Designing a minibinder against an Amycolatopsis tetratricopeptide repeat protein

The site on this tetratricopeptide repeat protein from Amycolatopsis posed a mixed chemical problem. Its helices and loops placed nonpolar side chains, which favor burial, beside charged ones, which need water or a polar partner. A 66-residue helical minibinder had to accommodate both. All structures and binding effects here were computed and would need experiments to confirm them.

Target sequence: MPDLVALAIKDGWTSARRDDYPVTLEYFQALRSEHPEDPRTQYALACALDYSGLEAGAAEEYERCDWSALPDDDRRGGRVQYASTLRNLGRYNEALAVLRAVRQEHRLDGAAVVFTALTLVDLGNAAAGVAELANHLLDVSDDQRLLRYEWALRRYIGAIGTSPS

Starting binder: MSEEERARRAEWAAEYYERILELLAEGDEENDVRVTVLLAVYAKYGPPEAAEELRRRYEEVKRRRR

Here is the predicted structure of the unmutated complex.
Amino acid sequence: MPDLVALAIKDGWTSARRDDYPVTLEYFQALRSEHPEDPRTQYALACALDYSGLEAGAAEEYERCDWSALPDDDRRGGRVQYASTLRNLGRYNEALAVLRAVRQEHRLDGAAVVFTALTLVDLGNAAAGVAELANHLLDVSDDQRLLRYEWALRRYIGAIGTSPS
Amino acid sequence: MSEEERARRAEWAAEYYERILELLAEGDEENDVRVTVLLAVYAKYGPPEAAEELRRRYEEVKRRRR
């Protein structure tokens, strides 16, 4: 049997229109109402609210998500989106907590690292933000012009990340 | 409701009607969640008689599978 709820979610996004986002929101509200037992409809509704620019409402629906019951890619990407929404609402420490959970499961997820750094900047800790980005660059890079300095850079970055600002 | 909002909802309802008809014409079981959701939305905003006709057609499509 094909996954009928997944097909309905995909169809909703294929038909999504930013110039008439209330129609998109109505669709996902109806999908959630028709299939409240499927955790993916909760996540889809949260995303639809985000897509519609209704960030406070999106955050409420993201809070209700059963992240452990979602496919791994949705659990990863969805929590990055949730953190971005929290950051936009000024809820920085909550955003960092969500991003920490993502990074524990997906250590090299660049989006999670960038949003962590941005949120640290918002909190007034740009030094910690630079440290996060720089360590990530070293972690994922195969640029030998950079890596020849890795030992020294890791030391300097470590000193920055632990310094009070 | 403004005249512009009514016109927009009418165009939107017409698009939903056409989409539902396309899915019903395909008749595939894989469309059942999509049809159910679209019918639920259409029933809120489309003409009641059209919504009831589409629902009846959907029950017929499902019946033909047995």
């Amino acid at each position: 049997m094909p996954d009928l709820v997944a097909l309905a979610i995909k169809d909703g996004w294929t038909s999504a229109r930013r110039d008439d986002y209330p129609v998109t929101l109505e669709y996902f509200q109806a999908l959630r109402s028709e299939h409240p037992e499927d955790p993916r409809t909760q996540y889809a509704l949260a995303c639809a609210l985000d897509y519609s620019g209704l960030e406070a409402g999106a955050a409420e629906e993201y809070e209700r998500c059963d992240w452990s019951a979602l496919p791994d890619d949705d659990r990863r990407g969805g929590r990055v989106q949730y953190a971005s929404t929290l950051r936009n609402l000024g809820r920085y420490n909550e955003a960092l907590a969500v991003l920490r959970a993502v990074r524990q499961e997906h250590r090299l997820d660049g989006a999670a690292v960038v949003f962590t750094a941005l949120t640290l900047v918002d909190l007034g800790n740009a030094a910690a933000g630079v440290a996060e980005l720089a360590n990530h660059l070293l972690d994922v890079s195969d640029d030998q012009r950079l890596l020849r300095y890795e030992w020294a850079l890791r030391r300097y970055i470590g000193a920055i990340g632990t310094s009070p600002s | 409701m403004s005249e512009e909002e009514r016109a927009r909802r009418a165009e939107w309802a017409a698009e939903y009607y056409e989409r539902i008809l396309e899915l019903l014409a395909e008749g595939d079981e894989e469309n059942d969640v999509r049809v159910t959701v679209l019918l639920a939305v259409y029933a809120k905003y489309g003409p009641p008689e059209a919504a009831e006709e589409l629902r009846r057609r959907y029950e017929e499509v499902k019946r033909r599978r047995r």

The binder's first helix began with salt bridges from Glu15 to target Arg17 and from Arg19 to target Asp11, while Trp12 and Tyr16 rested on target Val23. Its second helix laid Val33, Arg34, Val37 and Leu38 along the target's helices, and Lys44 paired with target Glu26.

Every swap was made in the binder. Each variant was compared with the baseline, the best design so far, and its swaps were carried forward only if it did better.

Trial 1. Under Asp28→Ser + Ala40→Pro, predicted binding was worse. Loop position 28 made no lasting contact with either side chain. Ala40, in the second helix, had grazed target Glu34; proline did not, and binder Thr36 also lost that glutamate. Proline lacks a backbone NH and may have distorted the helix, though its effect was not isolated here.

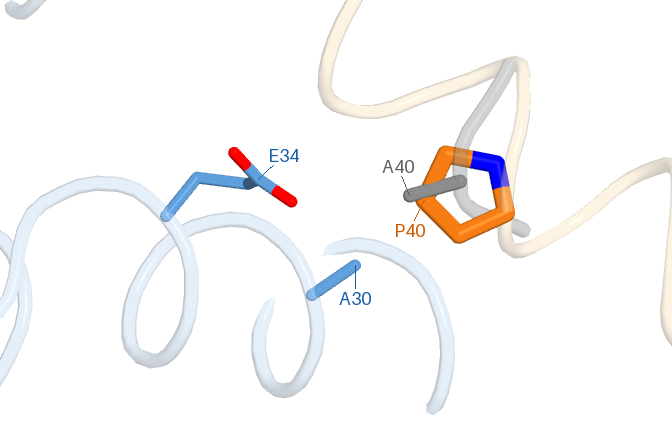
Ala40→Pro near target Ala30 and Glu34, with the old side chain gray, the new one orange and target residues blue. Each close-up shows one of several predicted models, with close polar atoms joined by dashes; the description keeps to bonds found in a majority of the models.

Trial 2. The binder bearing Trp12→Ile + Leu38→Ile was predicted to engage the target about as tightly as the baseline. Ile12 still met target Val23, and Ile38 still met target Tyr27. Nonpolar contact apparently mattered more here than exact shape.

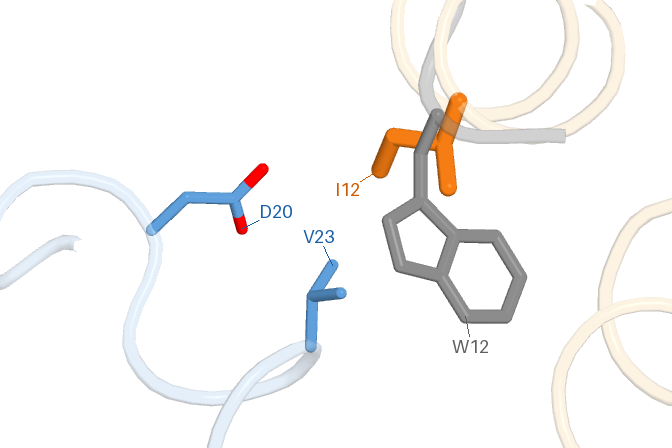
Trp12→Ile with target Asp20 and Val23.

Trial 3. The Glu15→Asn + Arg19→Met + Asp32→Glu variant performed worse than the baseline in the prediction. The neutral replacements gave up the first helix's salt bridges to target Arg17 and Asp11, and binder Arg34 lost target Ala8. Position 32 merely brushed target Leu4 before and after, making the lost charge pairs the likelier cause.

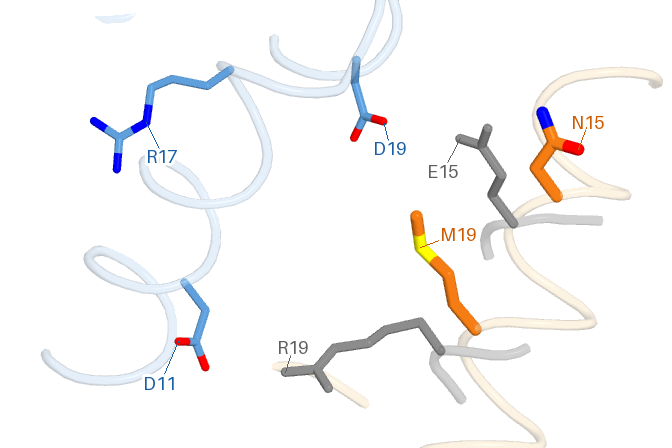
Arg19→Met and Glu15→Asn with target Asp11, Arg17 and Asp19.

Trial 4. The Tyr16→Met + Leu38→Gln variant was expected to bind less tightly than the baseline. Met16 left target Val23 and only grazed Ser15. Gln38 traded packing on target Tyr27 for a hydrogen bond to Asp11, which lost its contacts with binder Arg19 and Arg34; binder Val33 also lost target Ala8. Binder Arg8 and Arg9 reached target Asp19 and Asp20, but these gains seemingly did not compensate.

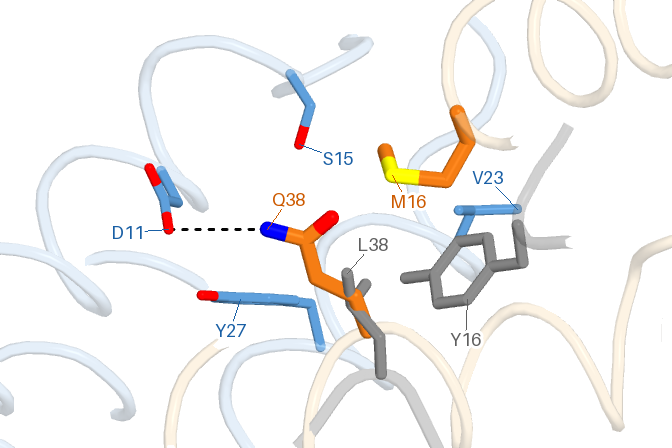
Leu38→Gln and Tyr16→Met with target Asp11, Ser15, Val23 and Tyr27.

Trial 5. The computed effect of Val33→Ile was weaker engagement. Isoleucine kept valine's contacts with target Leu4, Ala8 and His35 and added Val5, so the contacts did not explain this single swap's result. The extra carbon may have crowded a spot that valine already filled.

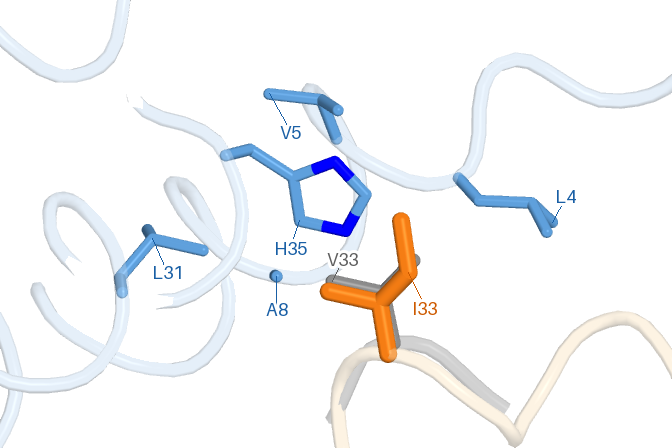
Val33→Ile among target Leu4, Val5, Ala8, Leu31 and His35.

Trial 6. Under Glu15→Asn + Asp32→Tyr + Lys44→Leu, modelled binding was worse. Asn15 again lost target Arg17, and Leu44 could not replace lysine's salt bridge to target Glu26. Position 32 exchanged a glancing contact with target Leu4 for one with Glu34, and binder Val33 and Arg34 lost some packing. Removing charge pairs on both helices probably outweighed binder Val41's new contact with target Tyr27.

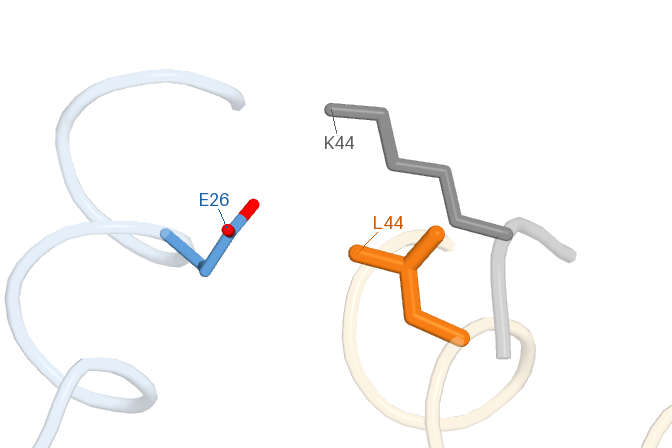
Lys44→Leu beside target Glu26.

Trial 7. The binder bearing Glu15→Asp + Tyr16→Val + Thr36→Val matched the baseline in predicted binding. Unlike the similarly sized asparagine, Asp15 kept the salt bridge to target Arg17, suggesting that charge mattered more than length. Val36 packed on target Glu34 as threonine had. Val16 lost target Val23, so that tyrosine contact appeared dispensable.

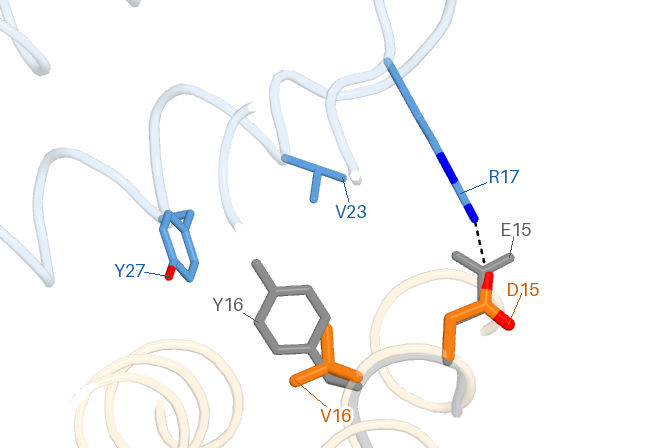
Glu15→Asp and Tyr16→Val with target Arg17, Val23 and Tyr27.

Trial 8. The Arg19→Leu + Glu29→Asp variant performed far worse than the baseline in the prediction. Arg19 had paired with target Asp11, and Glu29 had rested on target Met1. The variant could not be placed reliably, leaving its contacts unknown. Leucine cannot form a salt bridge, which fitted the result with Met19, though shortening residue 29 may have contributed.

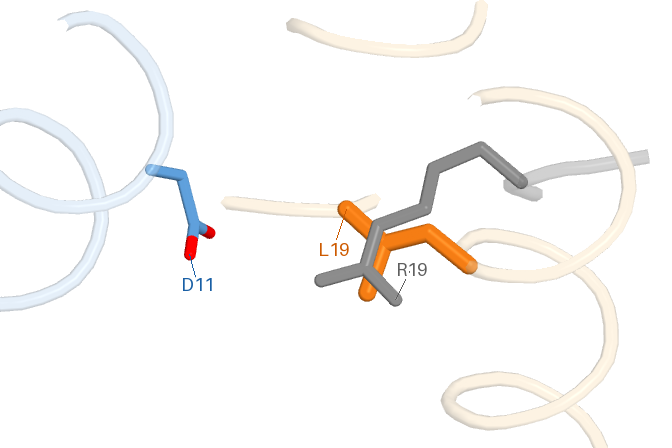
Arg19→Leu beside target Asp11.

Trial 9. The Glu30→Lys + Asp32→Asn variant was predicted to bind less tightly than the baseline. Lys30 still brushed target Leu4 and Leu7 but no longer Pro2, and Asn32 lost its faint contact with Leu4. These small changes explained little. Both swaps removed negative charge at the start of the second helix, where acidic residues often stabilize the fold.

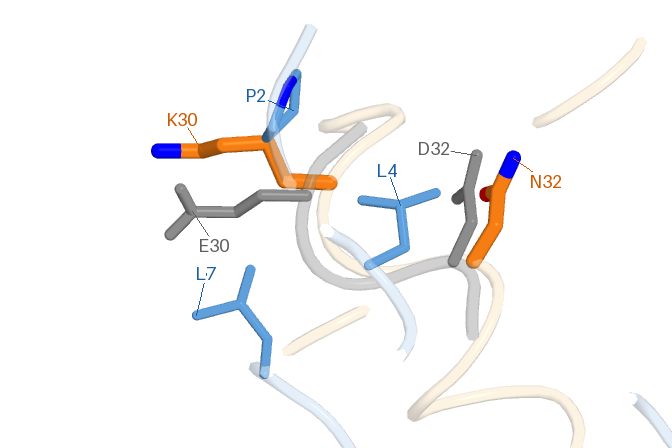
Glu30→Lys and Asp32→Asn with target Pro2, Leu4 and Leu7.

Trial 10. The computed effect of Glu15→Gln + Val37→Ala was a large drop in engagement, with no dependable binding geometry. Val37 had nestled against target Tyr27, Ala30 and Leu31, a nonpolar patch that alanine would probably underfill. Glutamine also removed the charge facing target Arg17, so neither swap could take sole blame.

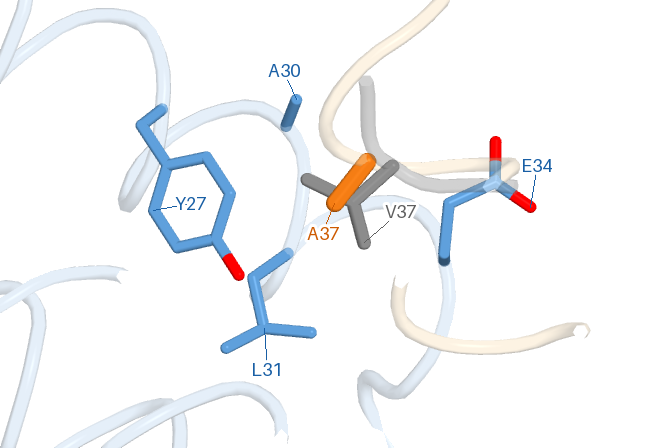
Val37→Ala with target Tyr27, Ala30, Leu31 and Glu34.

Trial 11. Under Glu30→Tyr + Val37→Asp + Ala40→Ile, predicted binding was far worse, and the binder's placement was uncertain. Aspartate would put a charge against valine's nonpolar patch, with a high cost for shedding its water. That seemed the likeliest problem, although positions 30 and 40, previously in light contact with the target, also gained bulk.

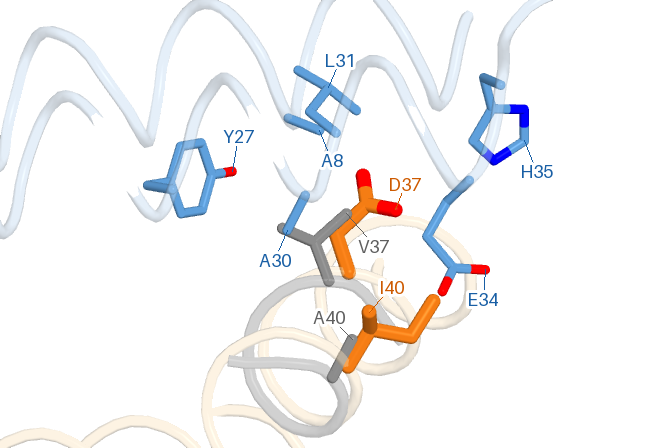
Val37→Asp and Ala40→Ile, overlaid on the earlier design's pose, near target Tyr27, Ala30, Leu31 and Glu34.

Trial 12. The binder bearing Glu30→Trp + Leu38→Tyr was expected to engage far less tightly than the baseline, and no trustworthy complex emerged. Glu30 had skimmed target Pro2, Leu4 and Leu7, while Leu38 had packed on Tyr27. Tryptophan's bulk or tyrosine's hydroxyl may have fitted poorly. As with lysine and tyrosine at 30, replacing the glutamate accompanied a predicted loss.

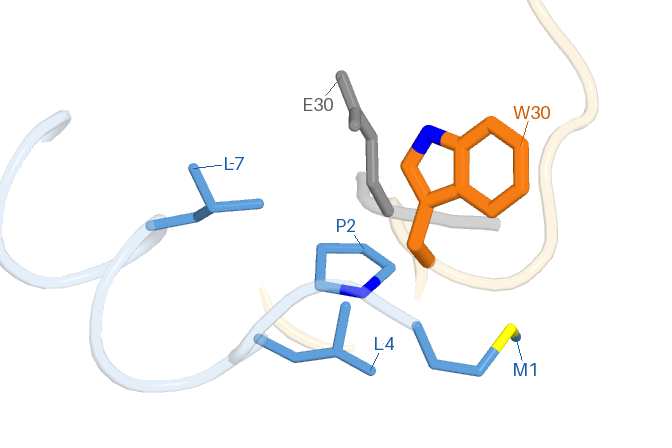
Glu30→Trp near target Met1, Pro2, Leu4 and Leu7.

Trial 13. The Ala40→Pro variant performed far worse than the baseline in the prediction and had no reliable placement. Alanine had only grazed target Glu34, so disturbance of the second helix was a more plausible cause than a lost contact. The contacts did not explain why proline did more harm alone than alongside Ser28.

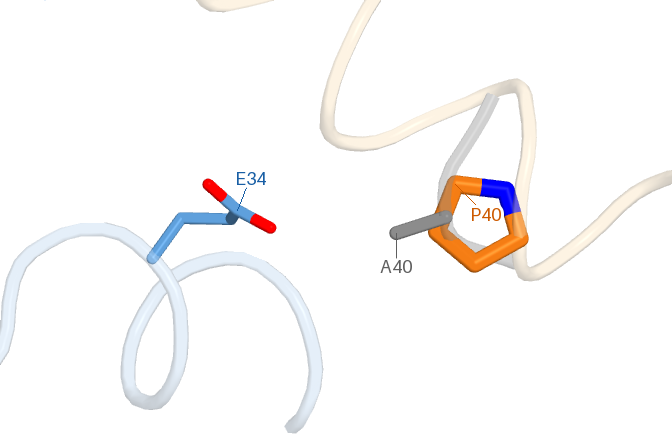
Ala40→Pro beside target Glu34.

Trial 14. The Asp32→Met + Lys44→Arg variant was predicted to bind far less tightly than the baseline, leaving its contacts unresolved. Arginine retained the charge that had paired with target Glu26, so charge at 44 was not enough. Its broader tip may have been unsuitable, or losing Asp32, despite its faint contact with target Leu4, may have unsettled the helix.

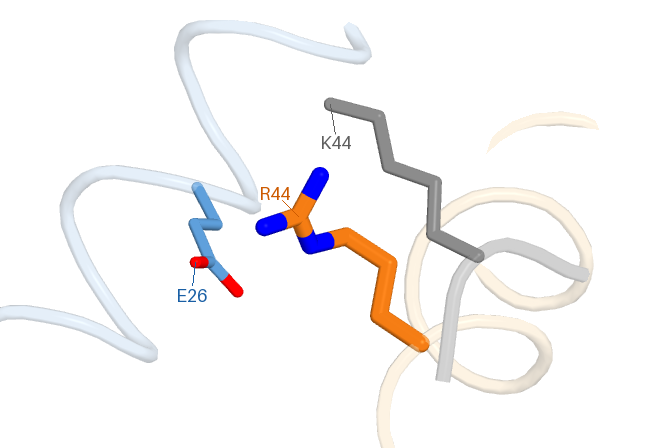
Lys44→Arg beside target Glu26.

Trial 15. The computed effect of Arg34→Ile + Leu38→Phe was about neutral. Ile34 packed on target Leu7, Ala8 and Asp11 as arginine had, implying that this position contributed mainly bulk rather than charge. Phe38 kept target Tyr27, showing that an aromatic ring could be accommodated, and binder Trp12 gained target Tyr21.

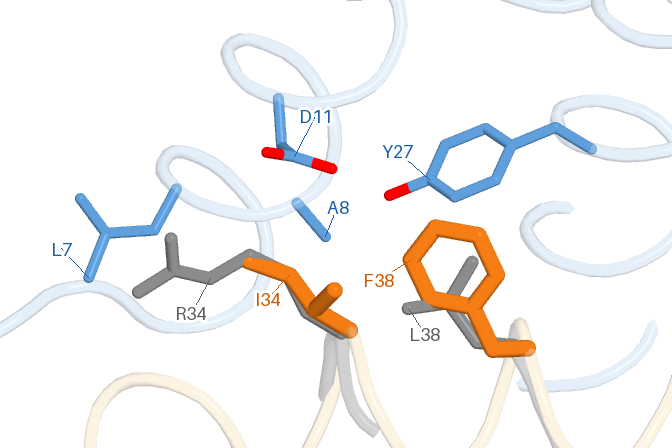
Arg34→Ile and Leu38→Phe with target Leu7, Ala8, Asp11 and Tyr27.

Trial 16. Under Leu38→Met + Ala40→Pro + Ala50→Gly, predicted binding was better, and this variant became the baseline. Met38 kept target Tyr27, Pro40 lost the touch on target Glu34, and position 50, in the third helix, stayed off the interface. Binder Arg8 gained a hydrogen bond to the backbone of target Asp19, and Arg9 a salt bridge to target Asp20, while binder Tyr16, Val33 and Arg34 shed some packing. Flexible methionine or glycine may have let the binder settle around the proline, but no swap could be credited individually.

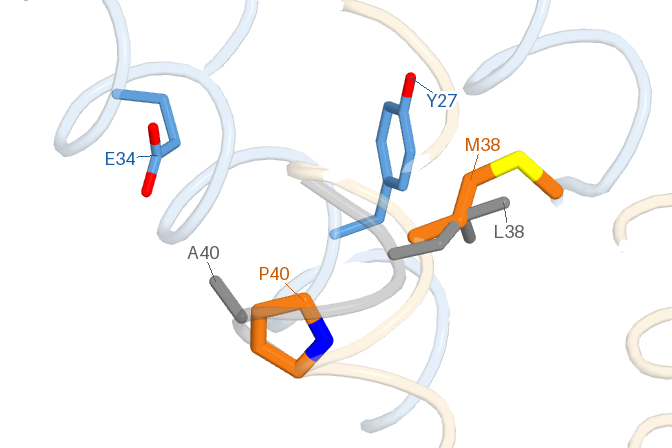
Leu38→Met and Ala40→Pro with target Tyr27 and Glu34.

Trial 17. The binder bearing Arg9→Leu + Tyr45→Arg was expected to engage far less tightly than the new baseline. Leu9 lost both the salt bridge to target Asp20 and packing on Val23. Arg45 gained a salt bridge to target Glu26 but abandoned Pro22 and Val23, which the tyrosine had covered. Binder Trp12, Tyr16 and Arg19 also lost contacts, suggesting that the first helix had loosened its hold.

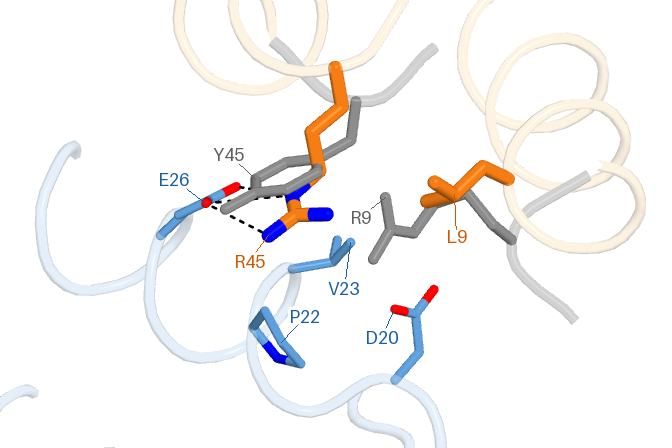
Tyr45→Arg and Arg9→Leu with target Asp20, Pro22, Val23 and Glu26.

Trial 18. The Arg8→Asn + Val41→Ala variant outperformed the baseline in the prediction and replaced it. Asn8 gave up the salt bridge to target Asp19 but still packed on and hydrogen-bonded to that residue. Ala41 kept target Glu26 and released Tyr27, while binder Thr36 and Pro40 gained packing on target Glu34 and Ala30, respectively. The smaller residue at 41 may have let the second helix sit closer, although the swaps were not separated.

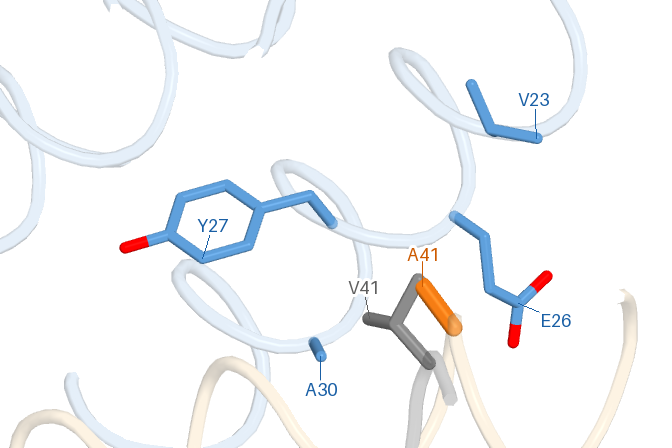
Val41→Ala with target Val23, Glu26, Tyr27 and Ala30.

Trial 19. The Pro40→Ala variant was predicted to bind more tightly than the baseline and was kept. Alanine only brushed target Glu26 and Ala30, whereas proline had packed on Ala30. However, binder Arg34 regained target Ala8 and Asp11, and Asn8 shifted its hydrogen bond to the backbone of target Asp19; binder Tyr16 lost target Ser15. Restoring a regular helix probably helped, and the result suggested that the gain in trial 16 had come despite proline.

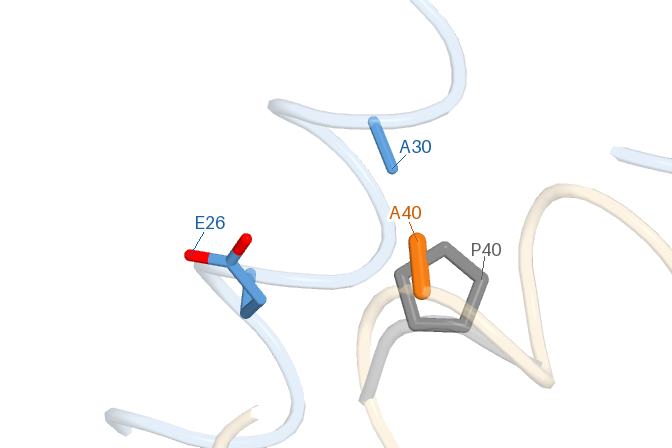
Pro40→Ala with target Glu26 and Ala30.

This design was the best overall, with a confidently modelled interface and far better predicted binding than the start. It carried Arg8→Asn + Leu38→Met + Val41→Ala + Ala50→Gly.

Final binder: MSEEERANRAEWAAEYYERILELLAEGDEENDVRVTVMLAAYAKYGPPEGAEELRRRYEEVKRRRR

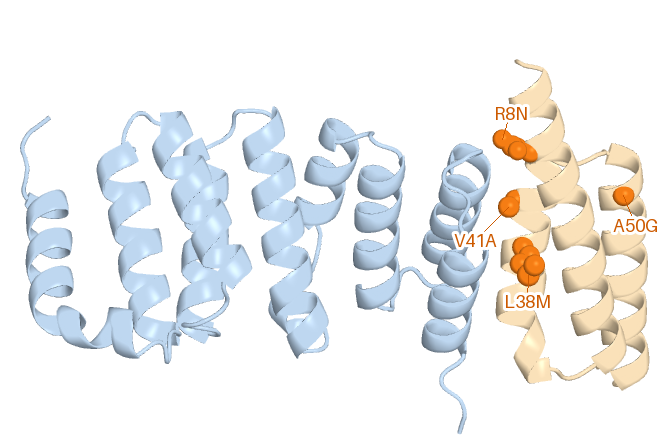
The whole final complex, with the target pale blue, the binder pale orange and side chains that differ from the start as orange spheres.

The predictions favored a closely fitted nonpolar center on the binder's second helix: valine at 33 against target Leu4 and His35, and valine at 37 against target Tyr27, Ala30 and Leu31. Position 38 accepted leucine, isoleucine, phenylalanine or methionine against target Tyr27, and 34 accepted arginine or isoleucine. Alanine suited 40 and 41, with Tyr45 covering target Pro22, Val23 and Glu26.

Around that center, they favored complementary charges: binder Arg9 for target Asp20, an acid at 15 for target Arg17, Arg19 for target Asp11 and Lys44 for target Glu26. Binder Glu11 also paired with target Arg17, Asn8 met the target's loop at Asp19, and a nonpolar residue at 12 covered target Val23.

Single swaps argued against isoleucine at 33 and proline at 40. Less directly, combined swaps argued against neutralizing the charges at 9, 15, 19 or 44, shrinking or charging Val37, placing polar groups at 38, and replacing binder Glu30, Asp32 or Tyr45.